# Designing an antibody Fv against a RelE/ParE family toxin

The target is a type II toxin-antitoxin system RelE/ParE family toxin from an unclassified Zunongwangia.

Target sequence: MAFKILITTEAKVDIAEGVEWYEDKSAGLGEKFLQDLDLQLNYISRFPEHFQTRDTGFREIGLDKFPYVIVYVFKSNNVIILAVFNTYQDPTKKP

Starting heavy (HC) and light (LC) chains, each numbered sequentially: VH: EVQLLESGGGLVQPGGSLRLSCAASGLNFVGSENTWVRQAPGKGLEWVSGIDSSSGDTYYADSVKGRFTISRDNSKNTLYLQMNSLRAEDTAVYYCAKGYIALLGLAYWGQGTLVTVSS VL: DIQMTQSPSSLSASVGDRVTITCRSSQGIGSELAWYQQKPEKAPQSLIYATRYRFSGVPSRFSGSGSGTDFTLTISNLQPEDFATYYCQQDYDDPLTFGGGTKVEIK

Predicted complex (target, then binder):
Amino acid sequence: MAFKILITTEAKVDIAEGVEWYEDKSAGLGEKFLQDLDLQLNYISRFPEHFQTRDTGFREIGLDKFPYVIVYVFKSNNVIILAVFNTYQDPTKKP
Amino acid sequence: EVQLLESGGGLVQPGGSLRLSCAASGLNFVGSENTWVRQAPGKGLEWVSGIDSSSGDTYYADSVKGRFTISRDNSKNTLYLQMNSLRAEDTAVYYCAKGYIALLGLAYWGQGTLVTVSS
Amino acid sequence: DIQMTQSPSSLSASVGDRVTITCRSSQGIGSELAWYQQKPEKAPQSLIYATRYRFSGVPSRFSGSGSGTDFTLTISNLQPEDFATYYCQQDYDDPLTFGGGTKVEIK
Repeated sequence: MAFKILITTEAKVDIAEGVEWYEDKSAGLGEKFLQDLDLQLNYISRFPEHFQTRDTGFREIGLDKFPYVIVYVFKSNNVIILAVFNTYQDPTKKP
Repeated sequence: EVQLLESGGGLVQPGGSLRLSCAASGLNFVGSENTWVRQAPGKGLEWVSGIDSSSGDTYYADSVKGRFTISRDNSKNTLYLQMNSLRAEDTAVYYCAKGYIALLGLAYWGQGTLVTVSS
Repeated sequence: DIQMTQSPSSLSASVGDRVTITCRSSQGIGSELAWYQQKPEKAPQSLIYATRYRFSGVPSRFSGSGSGTDFTLTISNLQPEDFATYYCQQDYDDPLTFGGGTKVEIK
């Protein structure tokens, strides 16, 4: 049993930019980034409340092999992806 | 290496039934986007059915709604298409395809299985 | 349902040519558009996702552009292995509909 994933337009842009960044570094690396992302999305679709809410009121899950976090909320039985944020970026750009 | 393998196609009379299977191997994601796409001889690609891997919601083309049922067995990593009340216009090669949850296109395709509906 | 209209339905070209294929959606789909290549009697192969990003292993002579309702696949320096049928697909909303296809043939 898994809850529905809803991805905001902003998060979709984050994902596309991440894929492009890694594909520019090495052919096929964008695909590996996307595979890691999907692994984490699948996890929070099953266990959306496993990770505590942070001071922002949002939850986070980190990627396994890449320095990114998925910022999300669990609301009305939906997992809503707000951002996919590079942890080396300025933290003030996070939602 | 990711592979998708369809099976269950064949020759069937109008009004008959078939169940197609798509076994996946080499995938590390449970719940990736799961789709059946068909291609009638000499024609283009037609989306038939999909299942949202996270919610389990199912979707159907109008041409098959009420006759076809998509399902998935996560323990077997296998996608199914139950086809009932088959018609001549259902004759096609049926492909299984998978995308990412992030909806960035269909990344993986099977080789297809032929369904022929003929008297 | 979102309707996808490809043009042209077929074209003839020579090795080395630049060809352009267009895809138009019946409503805005942002950048959620994929392209696939299919050779006769073979399964489709994934080419472009999210309008412009190549799948792994796709040669750089393939490029995509567009947004909203109007999208383009461009093949520069056409090679013998590029003679195939090309399909667009919107990945914005179910059902994930395909364009009618564009057959690229040897002149």

All structures and effects described here are computed, not measured.

## Round 1

The edits are HC F29N and S55Q, and LC R52K and S56K. HC S55 rests against target K4, LC R52 forms a salt bridge with target E20, and the other two only graze the target. How does binding respond?

Prediction: The set is expected to hurt and is dropped. LC K56 pairs with target E31, but LC K52 finds no steady partner and HC Q55 only brushes target K4. The new salt bridge may not repay those losses.

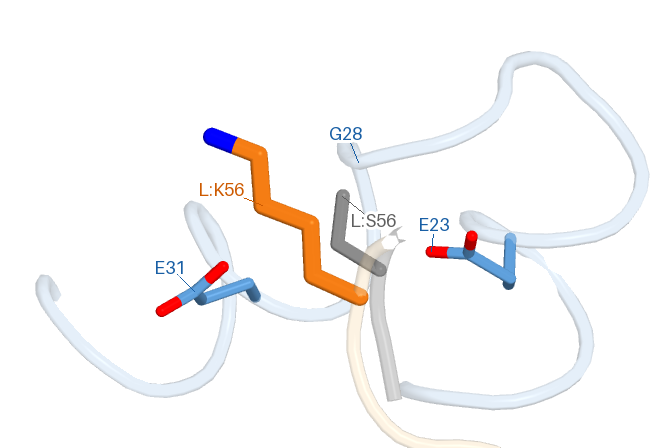
LC S56K near target E23, G28 and E31, with the old side chain gray, the new one orange and target residues blue. The close-ups each come from a single predicted structure, whose polar contacts are dashed; the description keeps to bonds found in a majority of the models.

## Round 2

HC F29R, S55K and Y100S come with LC Y53E. HC Y100 lies against target L34, Q35 and D38 and hydrogen-bonds to E31, while LC Y53 covers target A16 and E20. What follows from exchanging these rings?

Prediction: Predicted affinity decreases sharply, so the starting design stays. No reliable binding pose emerges. Lost aromatic packing could contribute, as could repulsion between LC E53 and target E20.

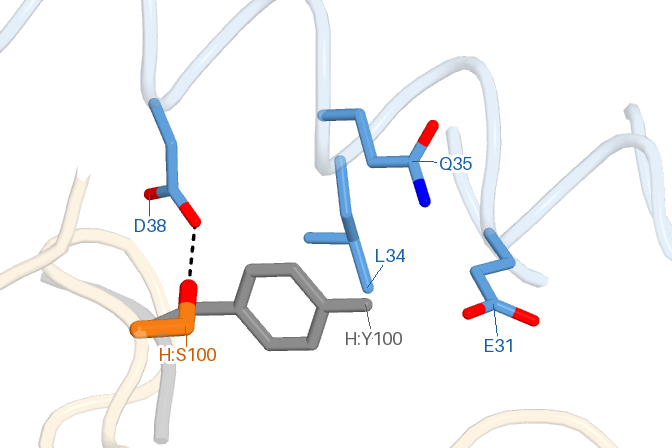
HC Y100S beside target E31, L34, Q35 and D38.

## Round 3

This round combines HC S54I, S55T and L104G with LC G30K. HC S54 skims target residues including I5 and S45, and HC S55 touches target K4. The others have no steady contact. Which way does affinity move?

Prediction: Predicted affinity increases, and all four edits carry forward. HC I54 packs against target N42 and S45, while the other three make no lasting contact. The larger side chain plausibly fills spare room, though its effect is not isolated.

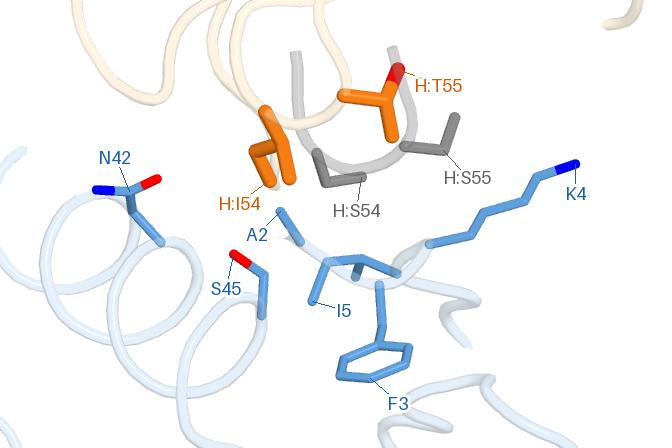
HC S54I and S55T near target K4, I5, N42 and S45.

## Round 4

Next come HC V30L, Y100G and I101Y, with LC S56R. HC V30 touches target N42, and LC S56 hydrogen-bonds to target E23. HC Y100 and I101 line the target helix from L34 to N42, with I101 making a backbone hydrogen bond to D38. What does reshaping this loop do?

Prediction: The variant is far less likely to bind, by the model, and is discarded. Its placement is uncertain. Glycine may leave a hollow while the neighboring tyrosine crowds the helix.

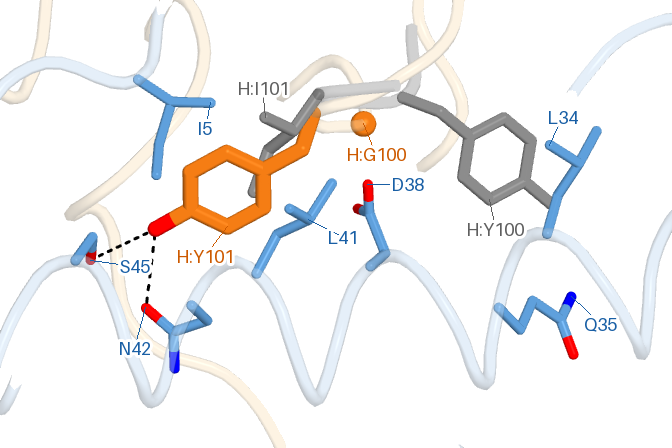
HC I101Y and Y100G near target L34, D38, L41 and N42.

## Round 5

LC S31I replaces a serine with no steady target contact. What does a branched, nonpolar side chain do here?

Prediction: The edit is expected to enhance affinity and joins the best design so far. LC I31 packs against target T9, probably burying more surface than serine can. Elsewhere, HC A102 gains a backbone hydrogen bond to target D38 and LC R52 pairs with target E17, although HC I101 leaves target I5.

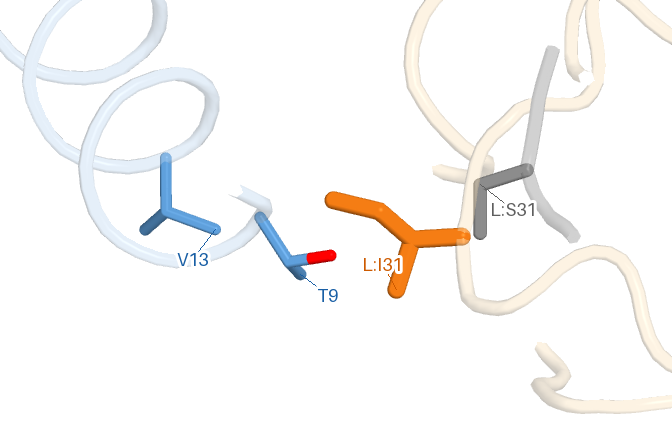
LC S31I beside target T9 and V13.

## Round 6

HC L27V, Y100I and Y108I accompany LC K30S. HC Y100 covers target L34, Q35 and D38, and HC Y108 hydrogen-bonds to target E31. The other two make only glancing contacts. How do isoleucines compare with these tyrosines?

Prediction: The set is predicted to weaken binding greatly and is rejected. HC I100 keeps only target L34, HC I108 has no hydroxyl for target E31, and HC I101 loses its bond to target D38. Those losses probably outweigh a new hydrogen bond from LC S30 to target T9.

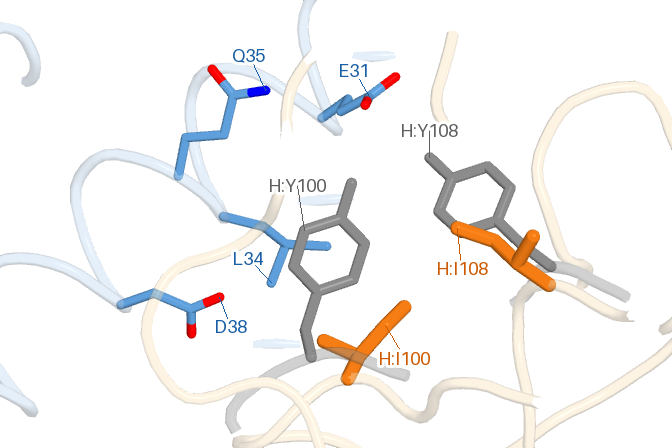
HC Y100I and Y108I near target E31, L34, Q35 and D38.

## Round 7

The edits are HC T55W, A102R and L103A, plus LC E32N. HC A102 nestles against target I15 and L37, HC L103 touches target L34, and LC E32 pairs with target K12. HC T55 is peripheral. What is the combined effect?

Prediction: These edits are expected to hurt badly, and none is kept. The model cannot place the antibody with confidence. Arginine may be too large and charged for alanine's nonpolar niche, and asparagine cannot form a salt bridge.

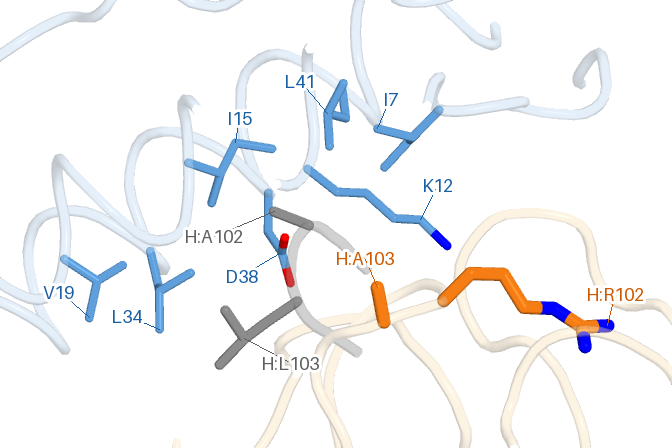
HC A102R and L103A, overlaid on the earlier pose, near target I15, L34 and D38.

## Round 8

HC G31K and A102D join LC Y53K. HC G31 grazes target D38, HC A102 bonds to it through the backbone, and LC Y53 contacts target A16 and E17. How do three new charges fare?

Prediction: A large drop in predicted affinity rules them out. HC K31 gains a backbone bond to target D38, and LC K53 pairs with target E20. However, HC D102 loses alanine's hold on target I15, L37 and D38, suggesting that an acid fits poorly between nonpolar residues and another acid.

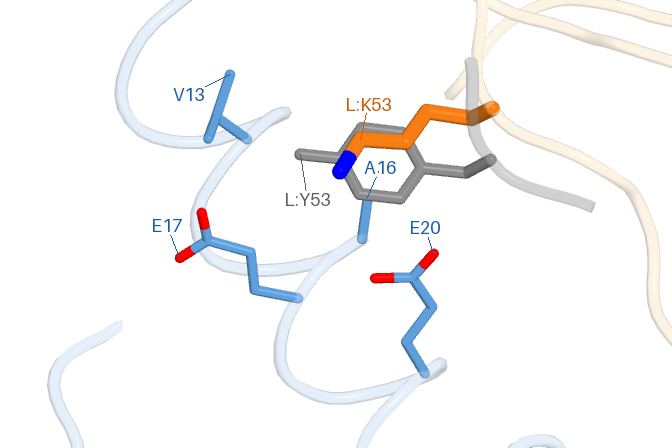
LC Y53K near target A16, E17 and E20.

## Round 9

HC Y100K alone replaces the ring lying on target L34, Q35 and D38. What does a positive charge do on this acidic helix?

Prediction: Lysine is expected to reduce affinity, so tyrosine stays. HC K100 pairs with target E31 and still touches L34, but HC I101 and A102 both lose their backbone bonds to target D38. The ring may help seat the loop in a way that a flexible lysine does not.

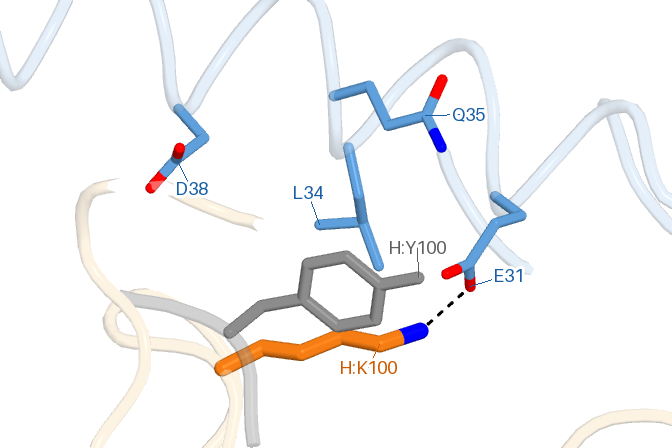
HC Y100K among target E31, L34, Q35 and D38.

## Round 10

LC K30G removes a side chain that only brushes target T9. Does it matter?

Prediction: The edit is predicted to weaken binding, so lysine remains. LC G30 makes no steady contact, and LC R52 and Y53 lose their polar links to target E17. Local contacts do not explain this, though glycine might loosen the loop.

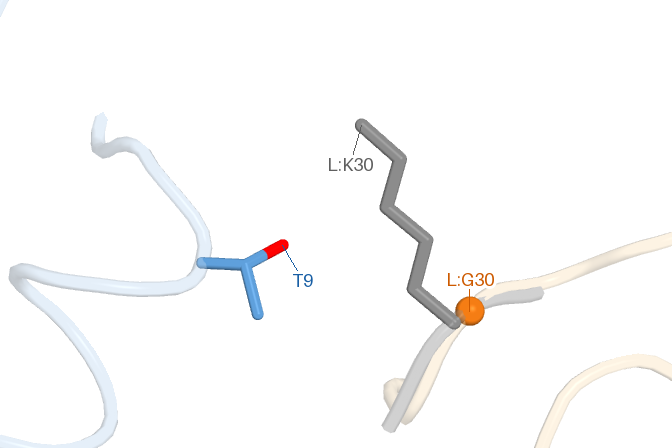
LC K30G beside target T9.

## Round 11

HC G31A, I54Y and Y100N arrive together. G31 skims target D38, I54 touches target I5 and S45, and Y100 spans target L34 to D38. Where does the balance fall?

Prediction: Predicted affinity is about unchanged, and the best design so far stands. HC Y54 also reaches target L41 and N42, and HC A31 makes a backbone bond to target D38. These gains may offset the contacts lost by HC N100 and I101, so tyrosine at HC 100 appears dispensable in some settings.

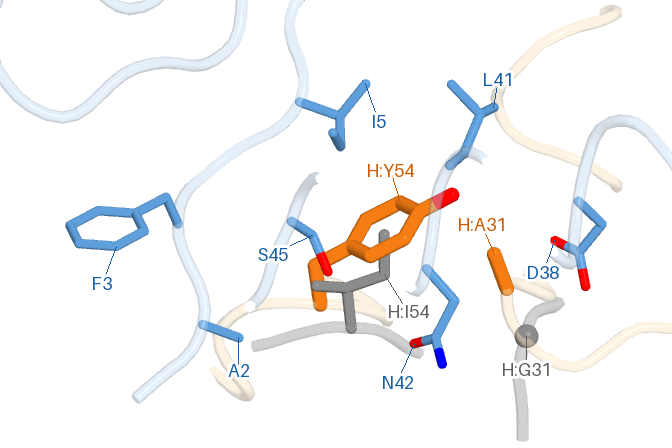
HC I54Y and G31A near target I5, D38, L41, N42 and S45.

## Round 12

HC G31N adds an amide where glycine lightly touches target D38. What changes?

Prediction: The variant is about as likely to bind, by the model, and glycine is retained. HC N31 merely grazes target D38 and N42, suggesting room for the side chain but little for it to grip.

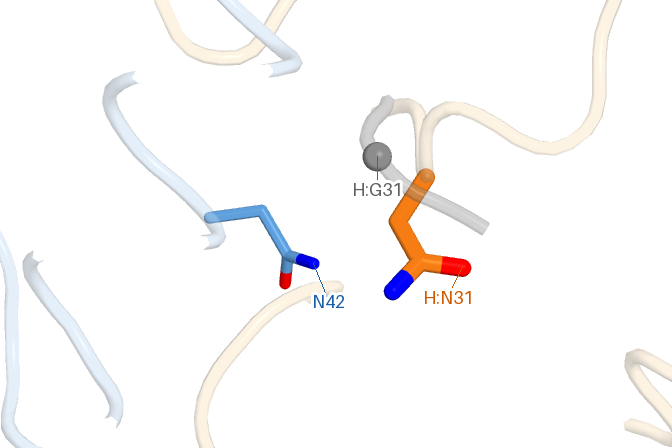
HC G31N beside target N42.

## Round 13

HC Y100F accompanies LC R52Y and Y53M. HC Y100 sits on target L34, Q35 and D38, while LC R52 forms a salt bridge and LC Y53 a hydrogen bond with target E17. How does a less polar surface perform?

Prediction: Predicted affinity decreases steeply, and the set is abandoned. HC F100 keeps target L34 and D38, and LC M53 touches target A16 and E20, but LC Y52 makes no steady contact. Leaving the acidic patch without polar partners is a likely cost.

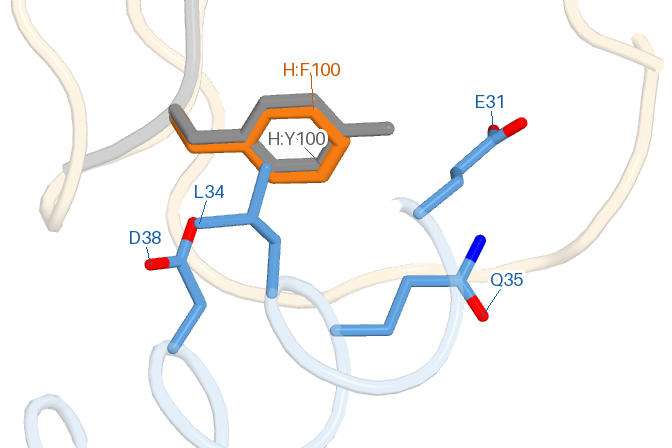
HC Y100F near target L34, Q35 and D38.

## Round 14

HC A102G comes with LC E32Y, R52W and Y53F. HC A102 touches target I15 and L37, LC E32 pairs with target K12, and LC R52 and Y53 engage target E17. What do the aromatic replacements bring?

Prediction: The combination is expected to reduce affinity severely and is not adopted. No trustworthy pose is found. Removing two salt bridges along with alanine's methyl group could explain this.

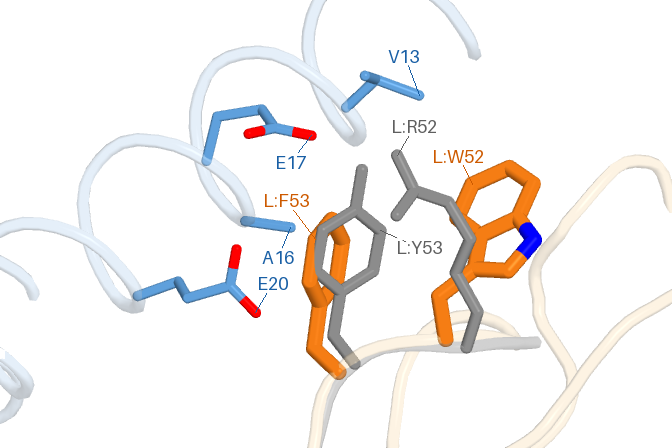
LC Y53F and R52W, overlaid on the earlier pose, near target A16, E17 and E20.

## Round 15

The edits are HC N28D, LC E32D and LC Y49S. HC N28 has no steady contact, LC E32 pairs with target K12, and framework residue LC Y49 touches target A16. What is their net effect?

Prediction: They are expected to help, and all three carry forward. LC D32 preserves the salt bridge, while HC D28 and LC S49 have no steady contacts. HC L103 now reaches target A16, perhaps using space the tyrosine vacates, but no edit can be credited individually.

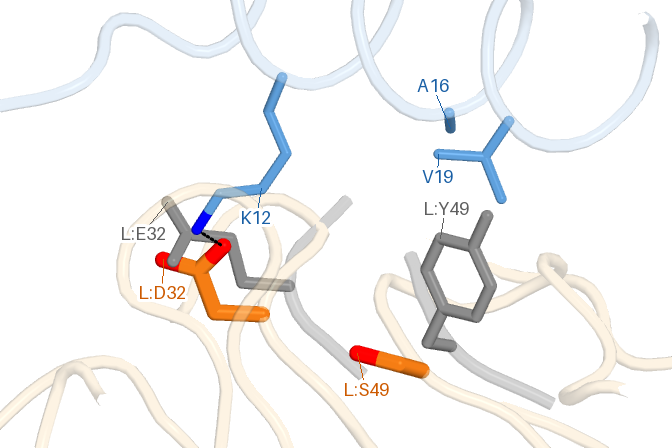
LC E32D and Y49S near target K12, A16 and V19.

## Round 16

HC F29S, T55S and L103G join LC D91N. Only HC L103 is in firm contact, against target A16 and L34. How does this set compare?

Prediction: The variant is less likely to bind, by the model, and is set aside. HC G103 only skims target L34, and the other three make no steady contact. Losing leucine's nonpolar packing probably outweighs a new salt bridge between LC R54 and target E20.

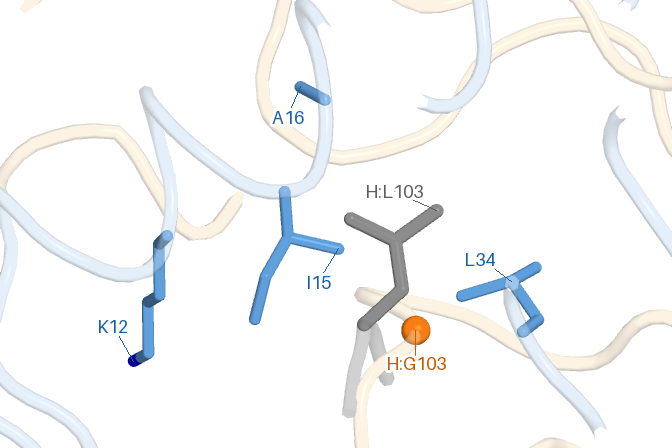
HC L103G near target I15, A16 and L34.

## What this target wants from a binder

The best design comes from round 15 and is predicted to bind far better than the start, with a confidently modelled interface. It carries HC N28D, S54I, S55T and L104G, and LC G30K, S31I, E32D and Y49S.

Final sequences: VH: EVQLLESGGGLVQPGGSLRLSCAASGLDFVGSENTWVRQAPGKGLEWVSGIDSITGDTYYADSVKGRFTISRDNSKNTLYLQMNSLRAEDTAVYYCAKGYIALGGLAYWGQGTLVTVSS VL: DIQMTQSPSSLSASVGDRVTITCRSSQGIKIDLAWYQQKPEKAPQSLISATRYRFSGVPSRFSGSGSGTDFTLTISNLQPEDFATYYCQQDYDDPLTFGGGTKVEIK

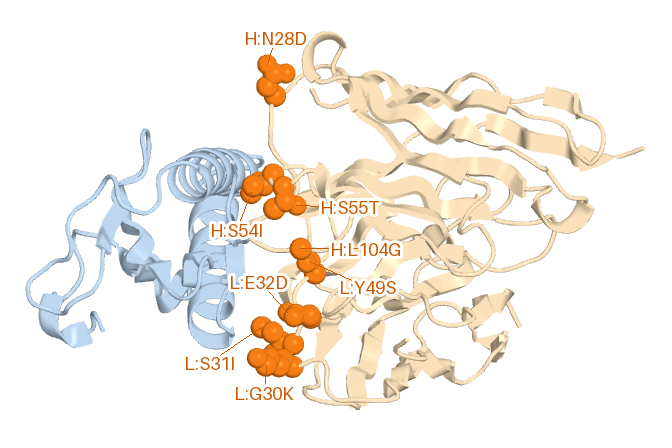
The final complex, with the target pale blue, the binder pale orange and changed side chains as orange spheres.

The predictions favor a largely nonpolar HC loop against the target's helices: tyrosine at 100 over target L34, Q35 and D38, isoleucine at 101 against target L41, a small alanine at 102 by target I15 and L37, and leucine at 103 on target A16 and L34. The backbones of HC 101 and 102 hydrogen-bond to target D38.

Around this core, they favor a bulky residue at HC 54 near target S45, isoleucine at LC 31 on target T9, lysine over glycine at LC 30, and tyrosine at LC 53 on target A16. Matching charges complete the interface, with an acid at LC 32 for target K12 and arginine at LC 52 for target E17 or E20.

They argue against charge at HC 100 or 102, trimming HC 103, and giving up those salt bridges, although much of this evidence comes from combined edits.